# Side-chain replacements in a nanobody against a Spiroplasma PTS EIIB domain

The site on the PTS EIIB type-3 domain-containing protein from Spiroplasma poses a problem of mixed chemistry. A binder must cover aromatic and aliphatic side chains while accommodating the hydroxyls, amides, backbone groups and positive charge around them. Here a 121-residue nanobody (VHH) was varied against that surface. All structures and binding effects described were computed, and none was measured.

Target sequence: MKKGLLTCSGGFSTTMMAQALDNITIPDGIKWDALGISAGGFSNDTFADYEIVLVSPQIRFRFNEIKKICDSKNIKCMQIDPKLYVATQAKQLYEEIKLELAK

Starting nanobody: EVQLVESGGGLVQPGGSLRLSCAASGRNFSRLIMGWFRQAPGKGRELVASISGDGRTTYYPDSVEGRFTISRDNAKRMVYLQMNSLRAEDTAVYYCAALDISDPYDLEEYWGQGTQVTVSS

Folding the sequences together gives this model.
Amino acid sequence: MKKGLLTCSGGFSTTMMAQALDNITIPDGIKWDALGISAGGFSNDTFADYEIVLVSPQIRFRFNEIKKICDSKNIKCMQIDPKLYVATQAKQLYEEIKLELAK
Amino acid sequence: EVQLVESGGGLVQPGGSLRLSCAASGRNFSRLIMGWFRQAPGKGRELVASISGDGRTTYYPDSVEGRFTISRDNAKRMVYLQMNSLRAEDTAVYYCAALDISDPYDLEEYWGQGTQVTVSS
């Protein structure tokens, strides 16, 4: 089972989105963890063992920092389009995730 | 600025039913995505139902699909969770939650205090 990581500020939106993604990605062998990131919230090891890291719109200001770590470890990393950061858009978000995974 | 108060929790036998209510105060209730979460001892919070602002779109995880029904009454600013065919594993504190996605860069989340549901024989 491959793993993806959804990074966010925490709470309702994160849980909702991770569960919605799981429902459509687990049949394809991908499960999602969710991680709330506070102002000091992660280390270089935080992203180990993930195939891809998603950066939610709420924490977009940290995207370049997260991307740099991911690139150094050969982990895929993408921002989530704000229009897709709702549970009802999980299928469309997964299409963008698949494009990122294929790069 | 949104306050949520849950009610309707209690002790119920396996196979029984319970209806939770959530009263919301504050502005723009009809814009909010509403949800019910639960947290069993020693476990993380789990989403068990959500409903769009207009009430037309719902979501349920497999663990409760077919047994739980979320609904809302925008005129009364109420959200409900009808729980049927209850099982011991449904025992948890249940939280009403609201999500305002008007600004996707500044999401606002609101949480109630929780109501205990205990399913035991």
């Amino acid at each position: 089972m491959k793993k993806g990581l959804l990074t966010c500020s925490g709470g309702f939106s994160t849980t909702m989105m991770a569960q919605a993604l799981d429902n459509i990605t687990i049949p394809d062998g991908i499960k999602w963890d969710a991680l709330g990131i506070s102002a000091g919230g992660f280390s270089n090891d935080t992203f180990a063992d993930y195939e891809i890291v998603l950066v939610s719109p709420q924490i977009r200001f940290r995207f370049n920092e997260i991307k740099k770590i991911c690139d150094s470890k050969n982990i895929k990393c993408m921002q989530i389009d704000p229009k897709l950061y709702v549970a009802t858009q999980a299928k469309q978000l997964y299409e963008e995730i698949k494009l990122e995974l294929a790069k | 600025e949104v306050q949520l108060v849950e009610s309707g929790g209690g002790l119920v036998q396996p196979g029984g039913s319970l209806r939770l209510s959530c009263a919301a105060s504050g502005r723009n209730f009809s814009r909010l995505i509403m949800g019910w979460f639960r947290q069993a001892p020693g476990k993380g919070r789990e989403l068990v139902a959500s409903i769009s602002g207009d009430g037309r779109t719902t979501y349920y995880p497999d663990s409760v699909e077919g047994r739980f029904t979320i609904s809302r009454d925008n005129a009364k600013r109420m959200v409900y969770l009808q729980m049927n065919s209850l099982r011991a594993e449904d025992t948890a504190v249940y939280y009403c939650a609201a999500l305002d996605i008007s600004d996707p860069y500044d999401l606002e989340e609101y949480w109630g205090q929780g109501t205990q549901v205990t399913v035991s024989s």

Numbering is sequential along each chain and follows no antibody scheme. Initially, nanobody F37, A97, L99, E109 and W111 surrounded target F12, while L47 lay against target M16. CDR2 reached target N23 and T88, and CDR3 extended to target Q58, R60, P82 and Y85. Every replacement was made in the nanobody, and each trial was compared with the parent sequence, meaning the best design up to that point.

## Trial 1: Y105E+L107P+Y110V

Y105E+L107P+Y110V ranked worse and was discarded. In the parent's CDR3, Y105 had rested against target R60 and P82, and L107 against target Q58 and Y85, while Y110 had no persistent contact. The variant could not be placed reliably on the target. Lost nonpolar surface or an altered loop shape may have been responsible, but no single replacement could be blamed.

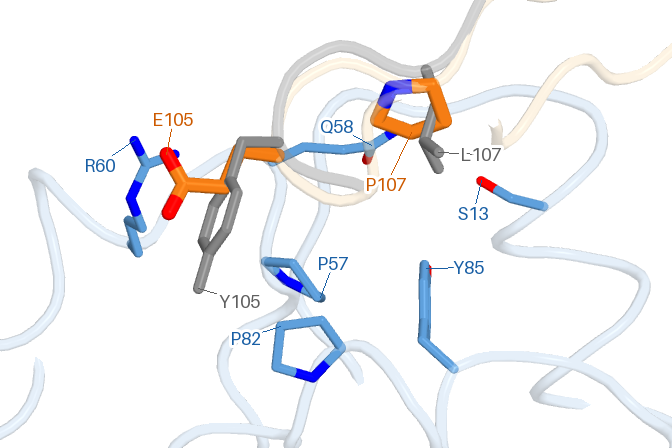
Y105E and L107P overlaid on the parent's pose near target Q58, R60, P82 and Y85, with old side chains gray, new ones orange and target residues blue. The close-ups each come from a single predicted structure, whose polar contacts are dashed; the text follows the consensus of the predictions, so the two can differ.

## Trial 2: T58Q+Y105E+Y110V

T58Q+Y105E+Y110V was expected to reduce affinity, so the parent sequence stayed. Of these residues, only Y105 had steadily touched the target, at R60 and P82. Glutamate could in principle pair with that arginine, but the variant's binding mode was too uncertain to show such a pairing.

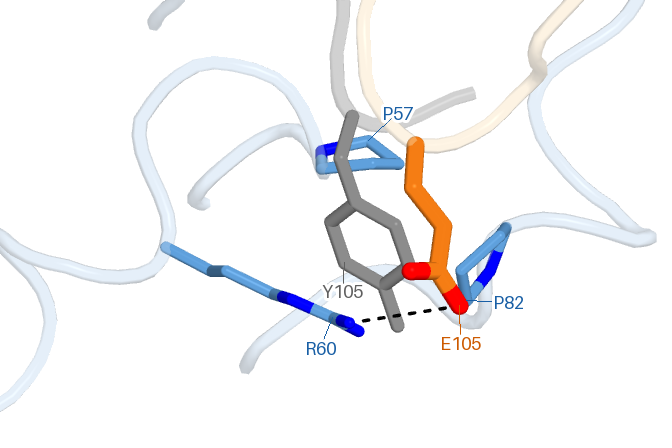
Y105E beside target P57, R60 and P82.

## Trial 3: E109K

E109K was disfavored by the calculation and dropped. In CDR3, E109 had lain against target G11 and F12, hydrogen bonding to the backbone of F12 and S13 and to the S13 side chain. Lysine cannot accept hydrogen bonds from backbone NH groups as a carboxylate can, which plausibly explains why no dependable pose emerged.

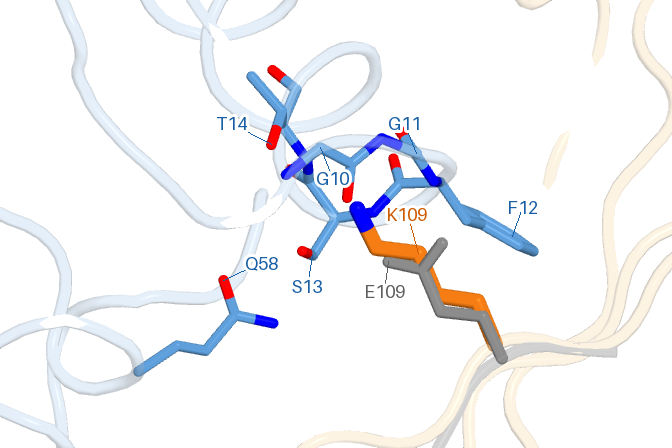
E109K overlaid on the parent's pose near target G11, F12 and S13.

## Trial 4: P104V

P104V ranked about level with the parent sequence and was not retained. Valine preserved this CDR3 position's contact with target P82 and added a backbone hydrogen bond to target Q58. Either compact nonpolar residue appeared adequate, and the added bond brought no evident gain.

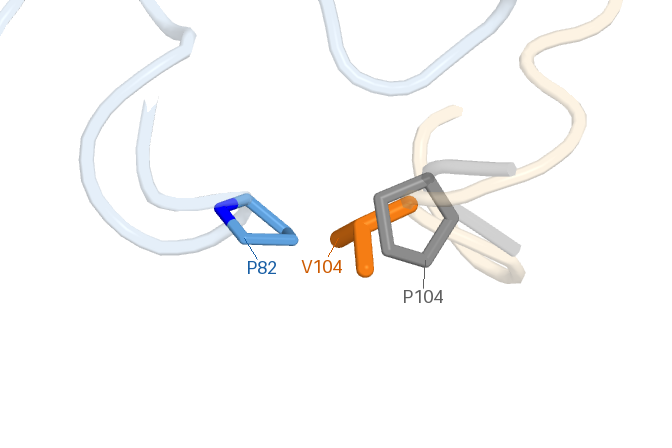
P104V beside target P82.

## Trial 5: G35S+I101N+Y110V

G35S+I101N+Y110V was predicted to bind more tightly and became the parent sequence. The replaced residues made only marginal contacts. Position 35 in CDR1 shifted from target F12 to M16, N101 grazed target V86 as isoleucine had, and V110 came just within reach of target F12.

Clearer changes appeared elsewhere. Nanobody I33 gained contact with target V86, F37 reached target M16, and R45 formed a backbone hydrogen bond with target Q19. The set may have let the nanobody settle more closely, although its members' contributions were not separated.

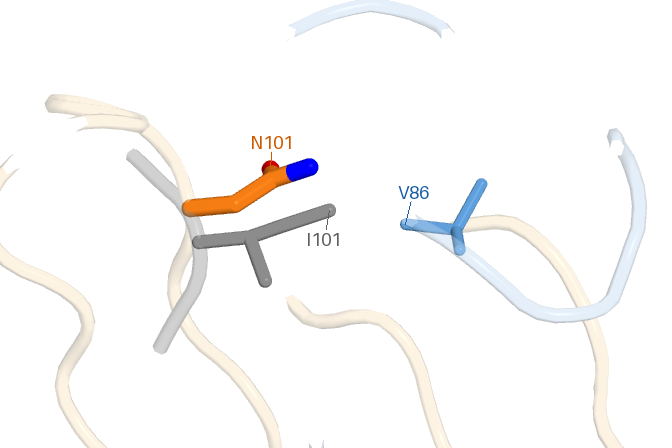
I101N beside target V86.

## Trial 6: Y59P

Y59P was computed to be strongly unfavorable and was rejected. In the current parent, this CDR2 tyrosine covered target A20, A87 and T88, whereas the proline variant had no well-defined placement. Proline removes both the broad ring and a backbone NH, so it probably sacrificed packing and may have distorted the strand.

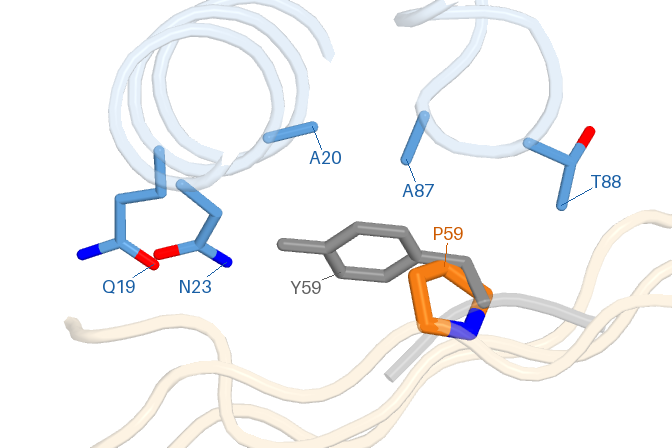
Y59P near target A20, N23, A87 and T88.

## Trial 7: I33H

I33H was favored by the calculation and carried forward. Histidine in CDR1 met target V86 just as isoleucine had, while a backbone hydrogen bond between nanobody P104 and target Q58, present in the parent, disappeared. These contacts did not explain the gain. A flat, partly polar ring may simply suit this loop better than a branched hydrocarbon.

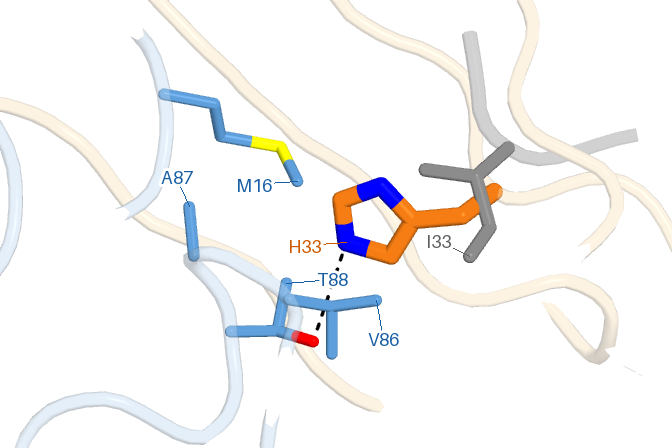
I33H near target V86, A87 and T88.

## Trial 8: A98N

A98N ranked far worse, and alanine was kept. A98, near the start of CDR3, had only brushed target F12, yet the variant yielded no trustworthy pose. A larger, polar side chain may have disturbed the base of the loop, between A97 and L99, both of which contacted that phenylalanine.

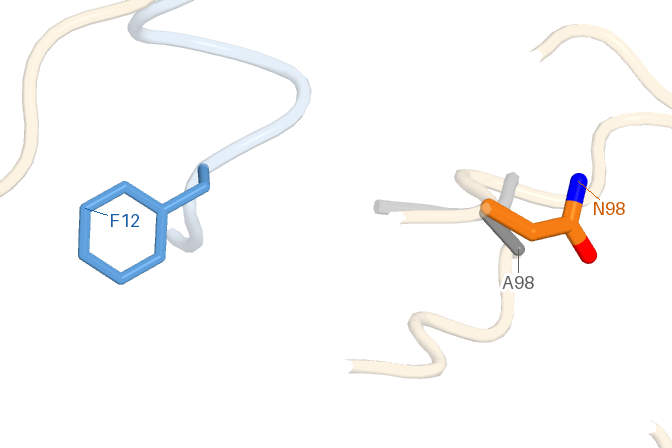
A98N near target F12.

## Trial 9: S35N

S35N was expected to enhance affinity and entered the parent sequence. Serine had lightly touched target M16. Asparagine lightly touched both M16 and F12, and nanobody L99 gained contact with M16. The somewhat longer side chain may have filled spare room beside these hydrophobic target residues.

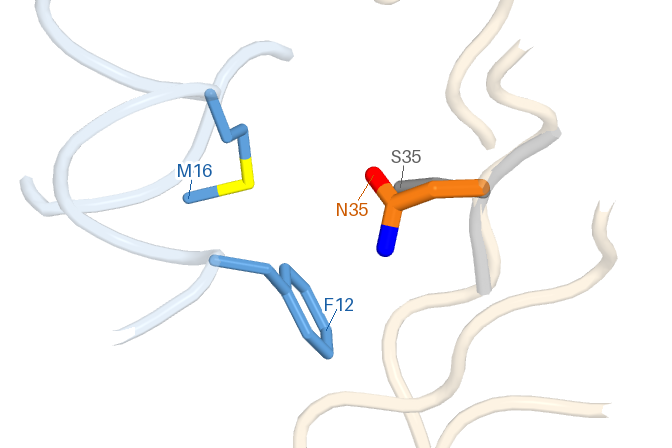
S35N beside target F12 and M16.

## Trial 10: T58Q

T58Q left predicted affinity essentially unchanged and was not adopted. Both residues merely skimmed target T88, suggesting that this CDR2 position contributed little directly. Glutamine was thus tolerated alone, at least in this later background.

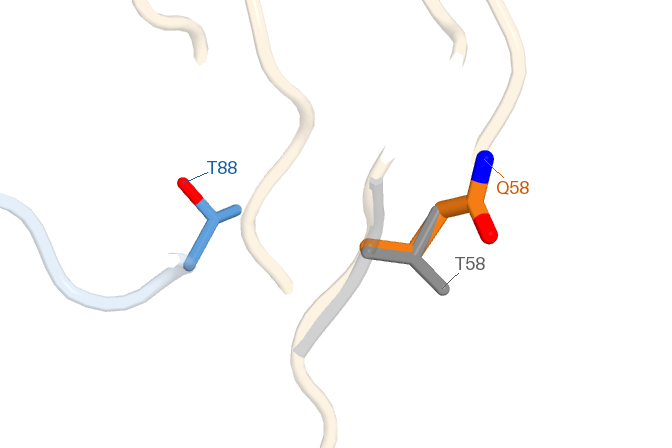
T58Q near target T88.

## Trial 11: I51A

I51A made no appreciable difference to the ranking, and isoleucine remained. Either side chain at this CDR2 position had only faint contact with target T88, so the extra bulk seemed unimportant to the interface. Nanobody L99 gained contact with target S13 without a net benefit.

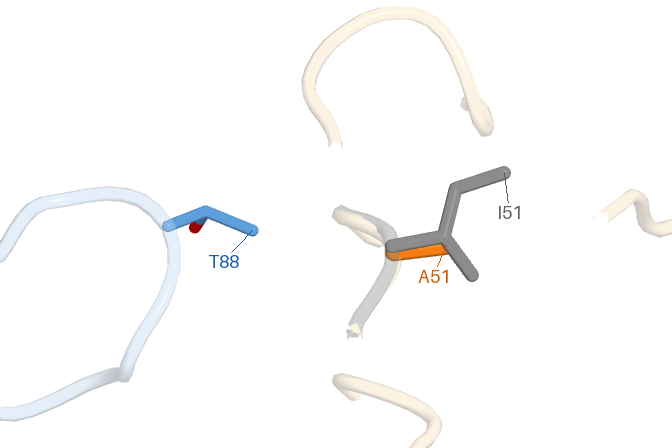
I51A near target T88.

## Trial 12: A97V

A97V was predicted to bind far more weakly and was set aside. Alanine at the base of CDR3 had sat against target F12. Valine held no stable target contact, and nanobody E109 lost its packing against target G11. Although valine is more hydrophobic, its branched side chain probably crowded the space around the phenylalanine.

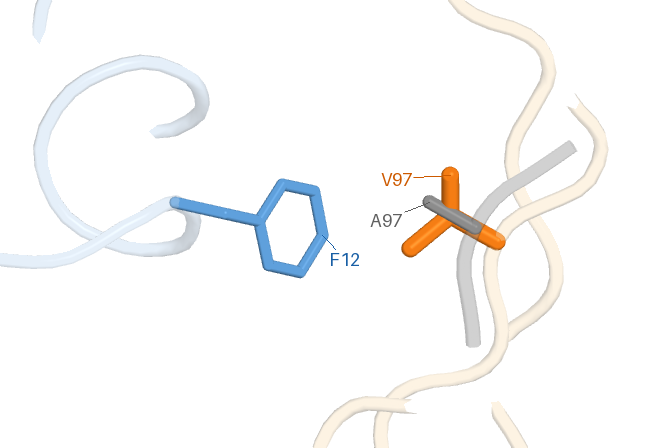
A97V beside target F12.

## Trial 13: S50D

S50D was strongly disfavored by the calculation and was not kept. Serine in CDR2 had scarcely reached target A87 and T88, whereas aspartate pressed against both and hydrogen bonded to their backbone. Meanwhile, nanobody Y59 lost contact with target N23, and L99 with target M16. The cost of burying a charge, along with this rearrangement, may have outweighed the new bonds.

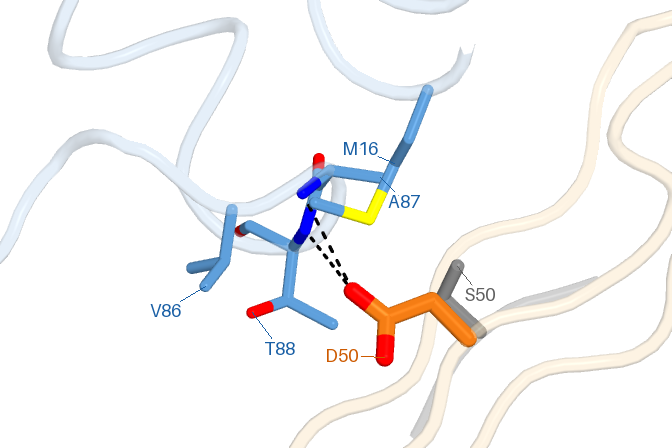
S50D near target M16, V86, A87 and T88.

## Trial 14: L32Y+Y105E+L107P

L32Y+Y105E+L107P was computed to be favorable and became the parent sequence. Position 32 in CDR1 had no consistent target contact before or after. Y105 had lain against target P57 and R60, and E105 kept the R60 contact while forming a salt bridge with it. P107 retained leucine's contact with target Q58 but not Y85.

Nanobody P104 also reached target R60 and L99 reached target S13, while the contacts of Y59 with target N23 and L99 with target M16 were lost. The salt bridge was a plausible contributor but was not isolated. Y105E and L107P had also appeared in the disfavored set of trial 1, so their value apparently depended on the surrounding sequence.

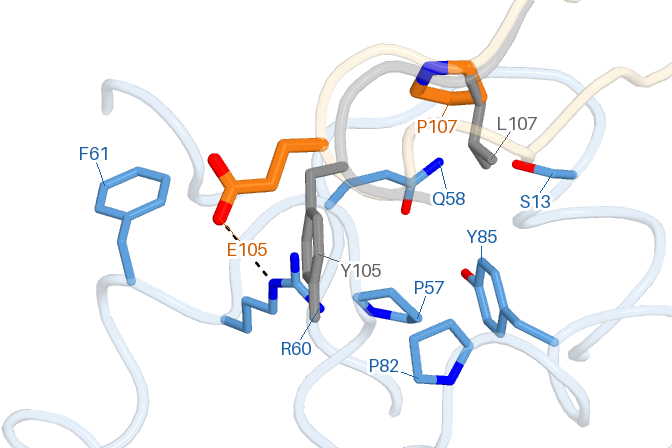
Y105E and L107P near target P57, Q58, R60 and Y85.

## Trial 15: P107W+E109D+V110Y

P107W+E109D+V110Y was expected to reduce affinity sharply and was discarded. Tryptophan extended the contact at position 107 from target Q58 to P57 and Y85, and position 110 still only grazed target F12. D109 touched F12 but lost glutamate's contact with target G11 and its hydrogen bonds to F12 and S13.

Nanobody E105 also lost packing against target R60, although L99 regained target M16 and N101 bonded to the backbone of target P82. Aspartate's shorter reach was a likely cause of the decline, but the bulky tryptophan or the tyrosine could have contributed.

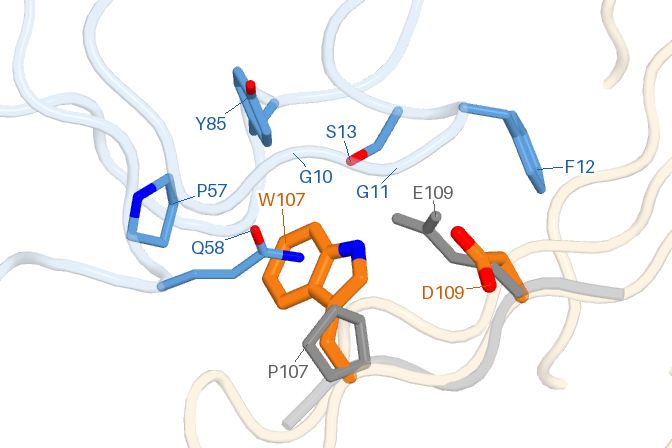
P107W and E109D near target G11, F12, S13, Q58 and Y85.

## Trial 16: H33I

H33I ranked worse, so histidine stayed. Both side chains contacted target V86, but with isoleucine, nanobody F37 no longer met target M16. This reversal agreed with trial 7 and suggested that histidine might help through the positioning of nearby residues.

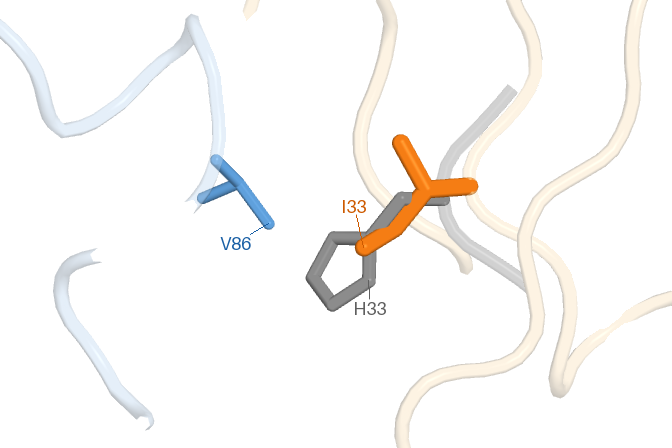
H33I beside target V86.

## The final design

The best design was that of trial 14, which differed from the start by L32Y+I33H+G35N+I101N+Y105E+L107P+Y110V. It ranked far better than the starting nanobody, and its interface was predicted with confidence.

Final nanobody: EVQLVESGGGLVQPGGSLRLSCAASGRNFSRYHMNWFRQAPGKGRELVASISGDGRTTYYPDSVEGRFTISRDNAKRMVYLQMNSLRAEDTAVYYCAALDNSDPEDPEEVWGQGTQVTVSS

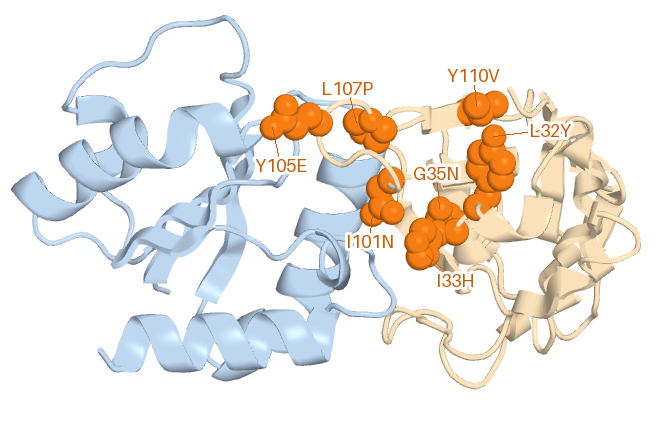
The final complex, with the target pale blue, the nanobody pale orange and side chains that differ from the start as orange spheres.

## What the predictions favor at this site

The predictions favored a close, largely nonpolar enclosure of target F12 by nanobody F37, A97, L99 and W111, with F37 and L47 covering target M16. Alanine was preferred at 97 and 98, and asparagine over serine at 35. Glutamate at 109 appeared to supply the charge and reach needed for the target F12 and S13 backbone.

Along the target V86 to T88 loop, the calculations preferred histidine at nanobody position 33, a small uncharged serine at 50 and tyrosine at 59. Nanobody R45 and L47 added backbone hydrogen bonds with target Q19, as D62 did with target N23. Near target Q58 and R60, E105 and P107 were favored only as part of a set in a later background. Positions 51, 58 and 104 tolerated the single replacements tried.

The predictions argued against extra bulk at 97 or 98, aspartate at 50, proline at 59, and reversing the charge or probably shortening the side chain at 109. Added hydrogen bonds or wider contact did not by themselves ensure tighter predicted binding.